A binder at this site on a putative nickel-responsive regulator has to satisfy two kinds of chemistry. The edge of a β-strand offers backbone hydrogen bonds, while the surface beside it mixes histidines and other polar groups with hydrophobic side chains. Covering that surface risks burying polar atoms without a partner. All structures and binding outcomes described here are computed rather than measured.

Target sequence: MSGKDELVRFGVSMPSDLIQQFDQYINVQGYTNRSEAIRDLVRKAMLQPGRIPPEQLVAGTIVMVYDHHVSELPLVLMELQHQYHSHIISNMHVHLNHEQCLEIIAVRGRMDKLRELQEQIQVHRGVLYCELSVTYVDEGGHGDHHHDHGHDHGHGHGHAHPHRHSHE

Starting binder: GKRILIQIGPFDGENVPIIRFEKDGEEKEIIIERKEDESDSEFFKRAMKLFYKIWAELLEELEKEEQ

Computed backbone of the complex, before any changes:
Amino acid sequence: MSGKDELVRFGVSMPSDLIQQFDQYINVQGYTNRSEAIRDLVRKAMLQPGRIPPEQLVAGTIVMVYDHHVSELPLVLMELQHQYHSHIISNMHVHLNHEQCLEIIAVRGRMDKLRELQEQIQVHRGVLYCELSVTYVDEGGHGDHHHDHGHDHGHGHGHAHPHRHSHE
Amino acid sequence: GKRILIQIGPFDGENVPIIRFEKDGEEKEIIIERKEDESDSEFFKRAMKLFYKIWAELLEELEKEEQ
Repeated sequence: MSGKDELVRFGVSMPSDLIQQFDQYINVQGYTNRSEAIRDLVRKAMLQPGRIPPEQLVAGTIVMVYDHHVSELPLVLMELQHQYHSHIISNMHVHLNHEQCLEIIAVRGRMDKLRELQEQIQVHRGVLYCELSVTYVDEGGHGDHHHDHGHDHGHGHGHAHPHRHSHE
Repeated sequence: GKRILIQIGPFDGENVPIIRFEKDGEEKEIIIERKEDESDSEFFKRAMKLFYKIWAELLEELEKEEQ
């Protein structure tokens, strides 16, 4: 029995509307079949969060899309952002269409704190999309070993998220 | 199409934050100066309240035009 070259098969059950959306994603992204697309998604998921230590200083963005008619969501977002004020560099709101807003929150700080913020946003009703993207901050503190604020340097790049933005 | 774009920042401790937005085809800027004895948290909260107030006003105006 060869374990190195052997493919393992497994089955999953999904709602039919979800799998239809997935098949549309496959076509848009140029995948040839579901298996290819699933392998790519699994690889991306397994590599991203485990490579950045919780204490690592990072900078980046939380990009979210939400339904602005959800009456409590703006207050919840405001309170969460106030709770994490030291981690927020800037904020941008864009009215996408009659129902949806795009919000881009430029962030900095410890990876575990930024993840907590993103996770607390993602769970609310009306949030349709929420992704944290980060990159390492250059620790160019001259002549000392302490971390400076991450806002001096840094680019919010840690994911190939354009492929995950599609939602018809 | 008709869009609303509004942004605020930076909150880096080095630069004074500015709210930037467009109204009636003109770009507007509001400089947010820290008050005497205002903590970072109090400053951020006051700045964000103003930011969201302006956002709500712009959204309300857009929705009226679309009716």

The 67-residue minibinder pairs its first strand with the target's edge strand, from I89 to H95, and lays its helix over the adjoining surface. Each candidate is made from the incumbent, the best design so far, and compared with it.

## Candidate 1: S41→E

Binder S41, early in the helix, hydrogen-bonds to target H82 and rests against H85. With glutamate here, the binder is predicted to bind about as readily as before. E41 keeps these interactions and adds packing against H82, apparently to little effect, and the incumbent stays.

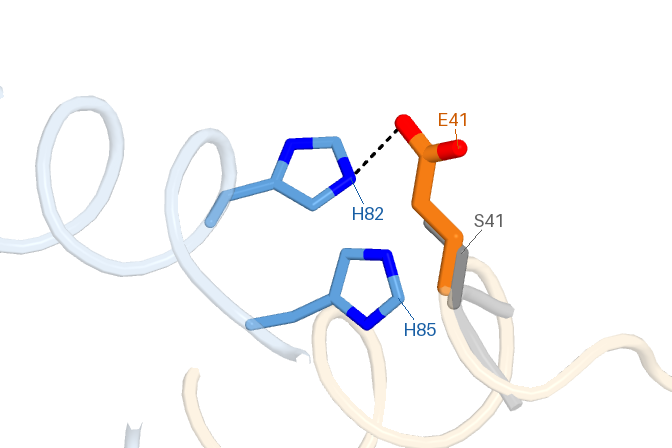
S41→E beside target H82 and H85, with the old side chain gray, the new one orange and target residues blue. Dashes in these pictures mark polar contacts in a single prediction; the description keeps to bonds found in a majority of the models.

## Candidate 2: I8→P

Binder I8, in the first strand, pairs its backbone with target N91 and packs against that residue. When proline is introduced, predicted binding declines sharply, and no reliable complex emerges. Proline lacks an amide hydrogen and constrains the backbone, which probably disrupts the strand pairing.

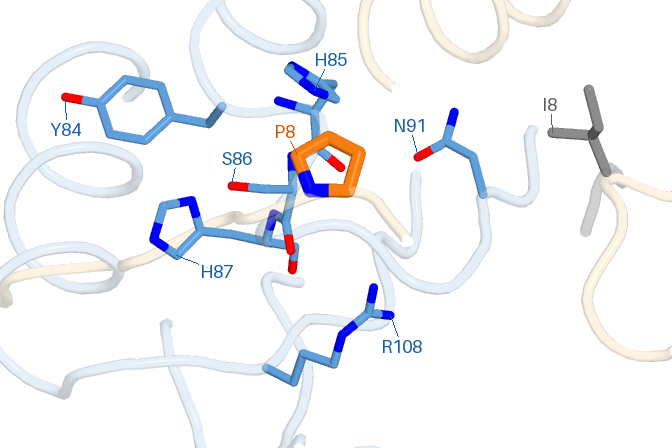
I8→P laid onto the incumbent's pose, near target H85, N91 and R108.

## Candidate 3: F11→W

Binder F11, in the loop after the strand, hydrogen-bonds through its backbone to target I89 and R108. The replacement is classed as neutral for predicted affinity and is not kept. W11 preserves those bonds and adds packing on target I88 and I89, so there seems to be room for a larger ring but little reward.

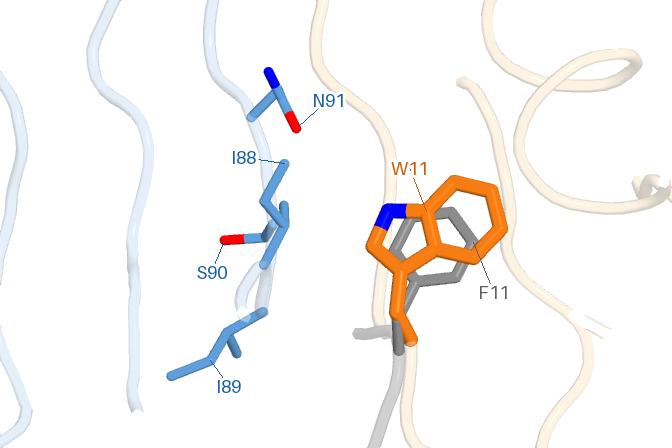
F11→W beside target I88 and I89.

## Candidate 4: L5→I/K45→Y

In the binder's strand, L5 touches target M92; in its helix, K45 lies against target H82. The candidate is predicted to be a much better binder and becomes the incumbent.

I5 reaches target V94 as well as M92, while Y45 spreads over target M78, E79 and H82 and hydrogen-bonds to E79. Further along the helix, binder Y52 gains contact with target P74, and binder W55 and E63 gain hydrogen bonds to target Y66 and H69, respectively. A β-branched residue suits a strand, and tyrosine suits a partly polar surface, so either replacement or both could be responsible.

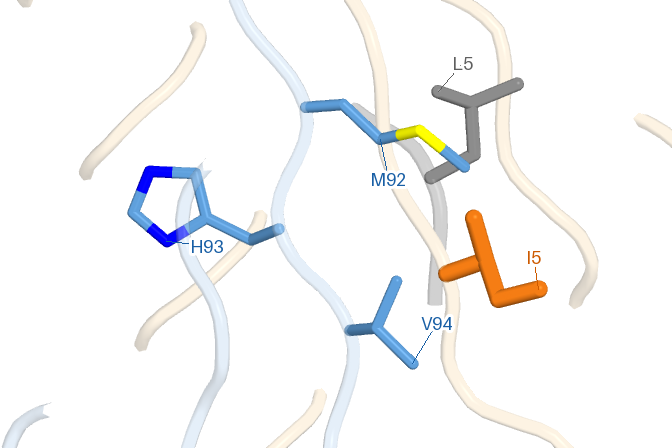
L5→I beside target M92, H93 and V94.

## Candidate 5: I8→L/F44→W

Binder I8 packs on target N91, and the helix residue F44 sits among target Q81, H82, H85 and I88. With both replacements, the modelled binder may well bind just as before, and the incumbent stays. W44 touches the same residues as F44. L8 keeps the backbone pairing but loses its packing on N91, and binder M48 moves from N91 to target M78. Those particular side-chain contacts with N91 therefore seem dispensable here.

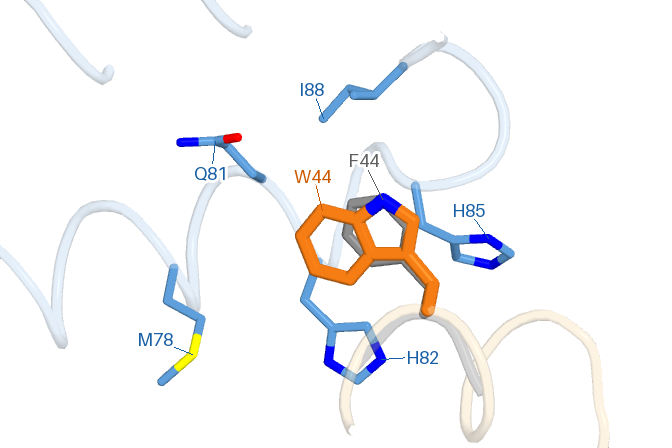
F44→W among target Q81, H82, H85 and I88.

## Candidate 6: K49→I/E66→Y

Binder K49 lies against target M78, while binder E66, at the end of the helix, touches and hydrogen-bonds to target H98. Computationally, this candidate compares very unfavorably with the incumbent. The new side chains still touch the same partners, but the hydrogen bond to H98 disappears. That loss may matter, as may placing a β-branched residue in the helix and removing charged surface groups; the pair does not separate these effects.

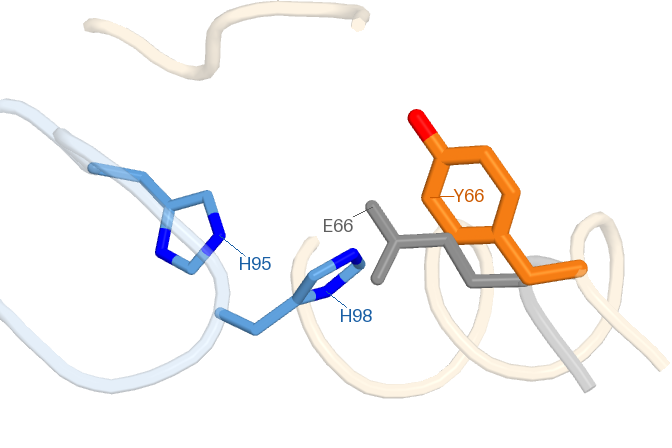
E66→Y beside target H95 and H98.

## Candidate 7: M48→I

Binder M48 extends from the helix to target N91. With isoleucine, the binder is expected to bind far less readily, and it has no dependable placement on the target. Methionine is long and flexible, whereas isoleucine carries its bulk near the backbone, where it may fit poorly and weaken the helix.

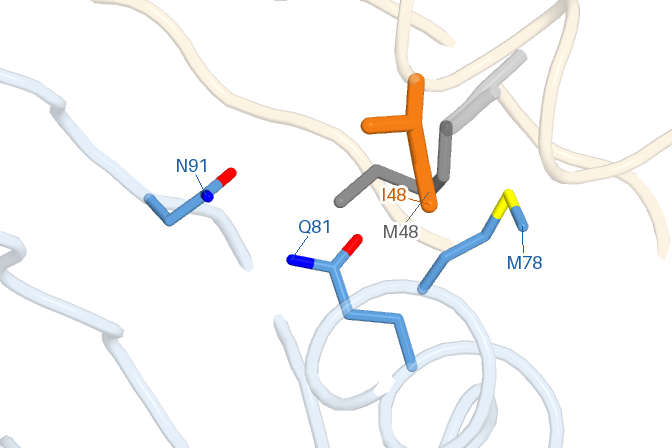
M48→I near target M78, Q81 and N91.

## Candidate 8: Y45→N

Binder Y45 covers target M78, E79 and H82 and hydrogen-bonds to E79. When asparagine takes its place, predicted binding declines. N45 touches only H82, as the original lysine did. This suggests that tyrosine's broad ring and hydroxyl contribute to the gain in candidate 4, although asparagine is also a poorer helix former.

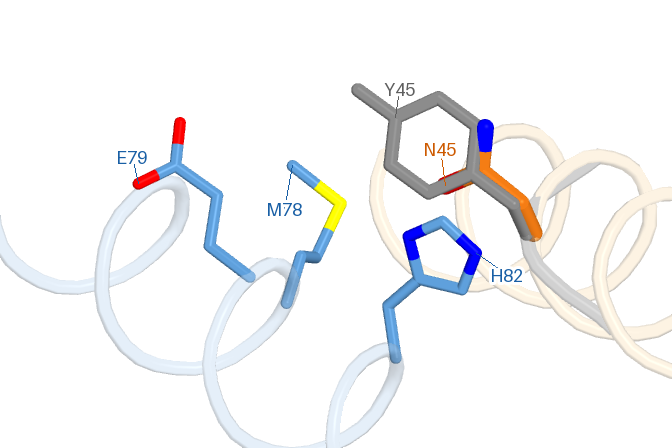
Y45→N near target M78, E79 and H82.

## Candidate 9: L59→P

Binder L59, late in the helix, nestles against target H68, H95 and C101. The replacement is classed as strongly reducing predicted affinity. P59 retains only H95, and the binder shifts: its S41 leaves target H85, and its Y45 and W55 lose their hydrogen bonds to target E79 and Y66. Proline probably distorts the helix, which would explain such distant effects.

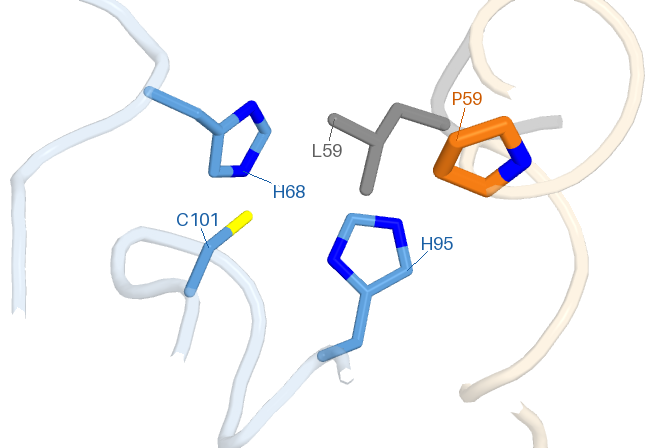
L59→P near target H68, H95 and C101.

## Candidate 10: I8→A/L62→I

Binder I8 packs on target N91, and L62, near the helix's end, packs on target H95. The prediction is that this is probably a worse binder. A8 keeps only its backbone pairing, and I62 merely grazes H95. Since L8 gives up the same N91 packing without apparent cost, likelier explanations are the reduced bulk at position 8, the looser contact with H95, or both.

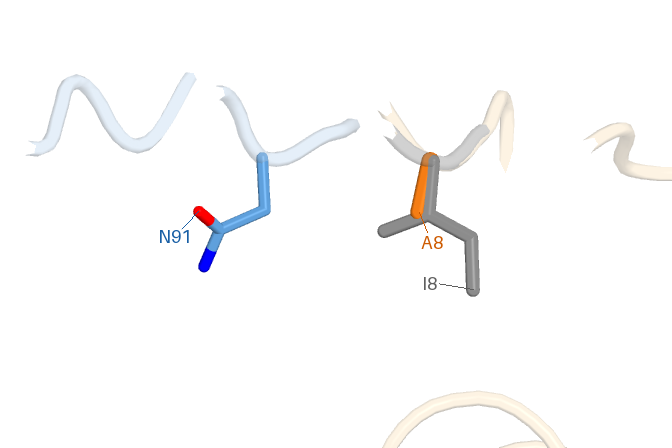
I8→A beside target N91.

## Candidate 11: L62→V

Here binder L62, which rests on target H95, is replaced alone. With valine, the modelled binder may well bind much less avidly, and its position on the target becomes uncertain. Valine and isoleucine both branch at the β-carbon, so leucine's shape and helix preference may be what this position needs. The contacts do not explain why this loss exceeds that of candidate 10.

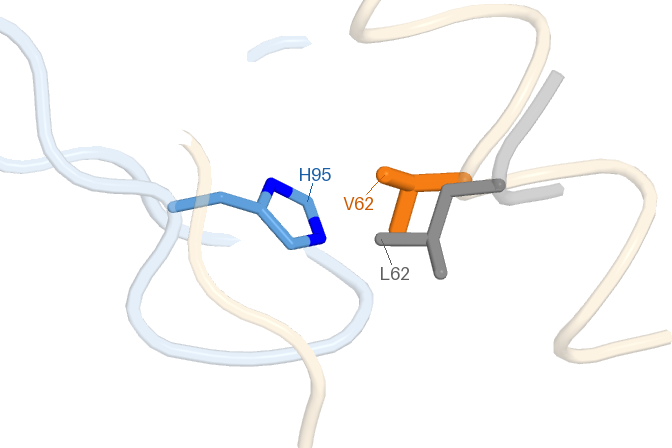
L62→V beside target H95.

## Candidate 12: I5→S

Binder I5 lies against target M92 and V94. Computationally, the serine variant fares far worse than the incumbent and yields no convincing complex. A small polar side chain probably cannot cover this hydrophobic patch as leucine and isoleucine do, and it may also support the strand less well.

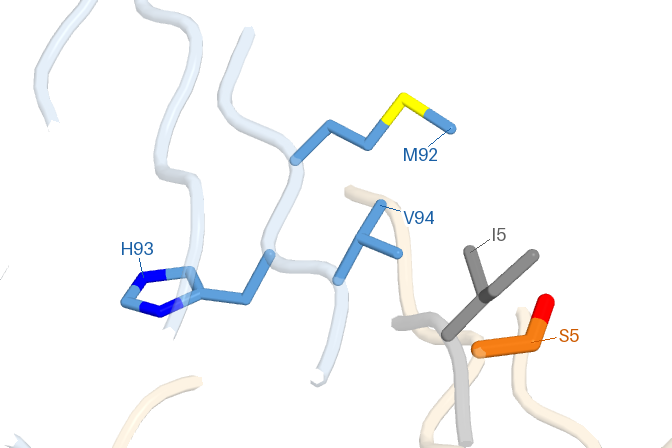
I5→S laid onto the incumbent's pose, beside target M92, H93 and V94.

## Candidate 13: F11→M/D40→L

Binder F11 makes backbone hydrogen bonds to target I89 and R108, whereas D40, in the helix, only brushes target H85. The resulting binder is predicted to bind far less readily, with no trustworthy arrangement of the complex. The contacts offer little explanation. An aromatic ring at position 11 may brace the loop, or aspartate may stabilize the start of the helix.

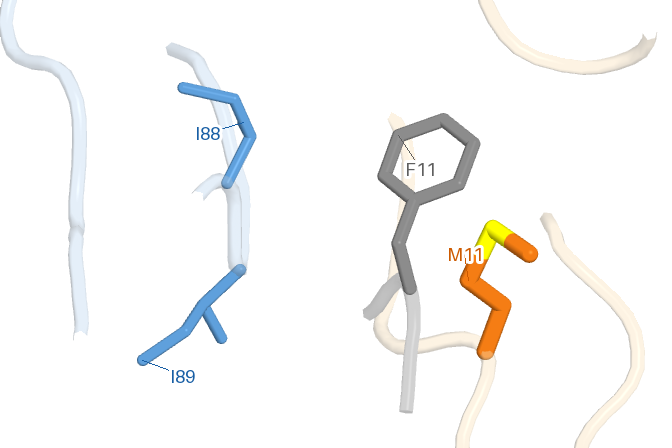
F11→M laid onto the incumbent's pose, near target I88 and I89.

## Candidate 14: I8→T/D12→E

Binder I8 pairs with and packs on target N91, and the loop residue D12 has only marginal contact with target R108. When both replacements are introduced, predicted binding falls steeply, and the complex cannot be modelled reliably. Threonine may bring polarity to a position that favors hydrophobic bulk, or glutamate may unsettle the loop; neither is tested alone.

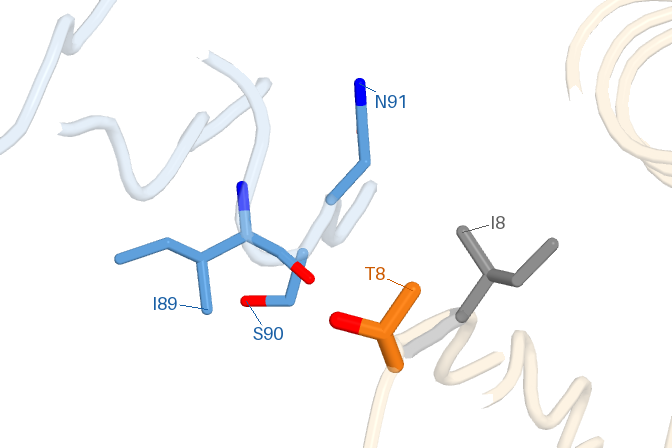
I8→T laid onto the incumbent's pose, near target I89, S90 and N91.

## Candidate 15: I8→Y/M48→Q

Binder I8 and M48 both touch target N91, from the strand and the helix respectively. The pair is classed as reducing predicted affinity. Y8 keeps its pairing and packing with N91, while Q48 turns to target M78, touching it and hydrogen-bonding to its backbone. The new bond may not repay the cost of burying polar groups, or the tyrosine may crowd its neighbors.

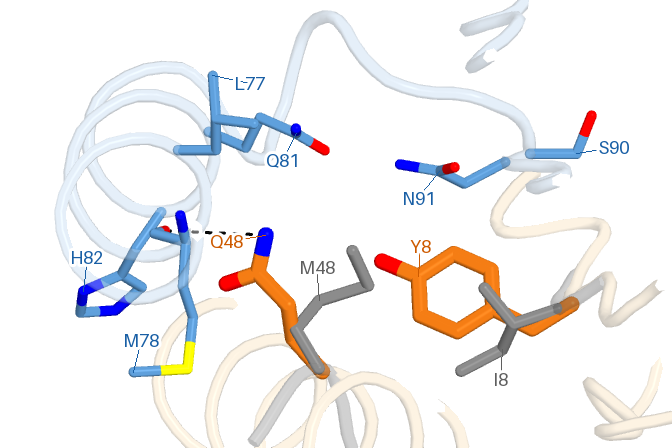
I8→Y/M48→Q near target M78, Q81 and N91.

## Candidate 16: F51→H

Binder F51, midway along the helix, packs against target N91 and H93. The histidine variant is predicted to be a better binder and becomes the incumbent. H51 keeps both packing partners and adds a hydrogen bond to N91. Its ring probably preserves the flat contact while supplying a polar partner that phenylalanine cannot.

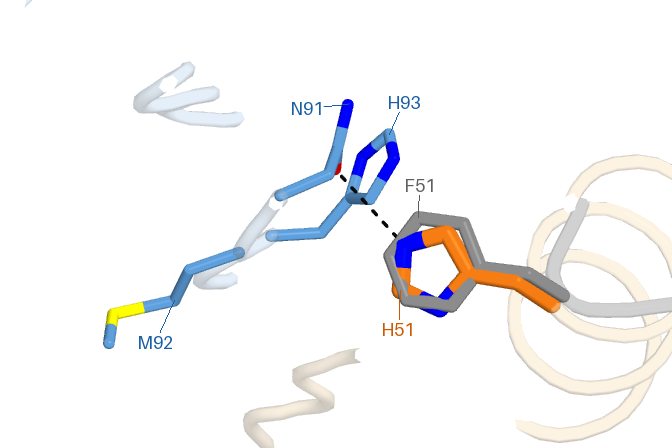
F51→H beside target N91, M92 and H93.

## What the target asks of a binder

The best design overall carries L5→I/K45→Y/F51→H. It is predicted to bind much better than the starting design, and its interface is modelled with confidence.

Final binder: GKRIIIQIGPFDGENVPIIRFEKDGEEKEIIIERKEDESDSEFFYRAMKLHYKIWAELLEELEKEEQ

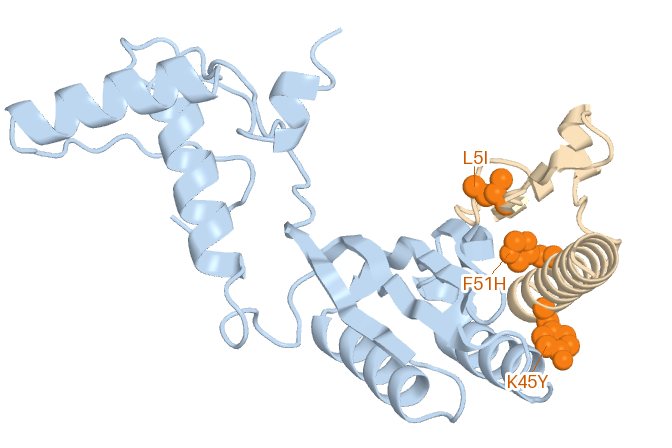
The final complex, with the target pale blue, the binder pale orange and side chains that differ from the start as orange spheres.

The predictions favor an unbroken binder strand, with the backbones of I4, I6 and I8 paired to target H95, H93 and N91, and F11 continuing to target I89. Binder position 5 needs a hydrophobic side chain over target M92 and V94. Position 8 appears to prefer a sizeable aliphatic one, although that evidence comes mostly from paired replacements.

Along the binder's helix, the predictions favor rings that also hydrogen-bond: Y45 to target E79 and H51 to target N91. Binder Y52, bonded to target Q81 and E103, and W55, bonded to target Y66 and H93, fit the same pattern but are never varied. Methionine is preferred at binder position 48, and leucine at 59 and 62, where the helix covers target H95. Glutamate at binder position 41 and tryptophan at 11 or 44 appear tolerated, without evident benefit.

The predictions disfavor proline in the paired strand or the helix, β-branched residues at binder positions 48 and 62, and small polar residues at 5 and 45. They also counsel care at the margins, since conservative-looking replacements there can accompany large predicted losses.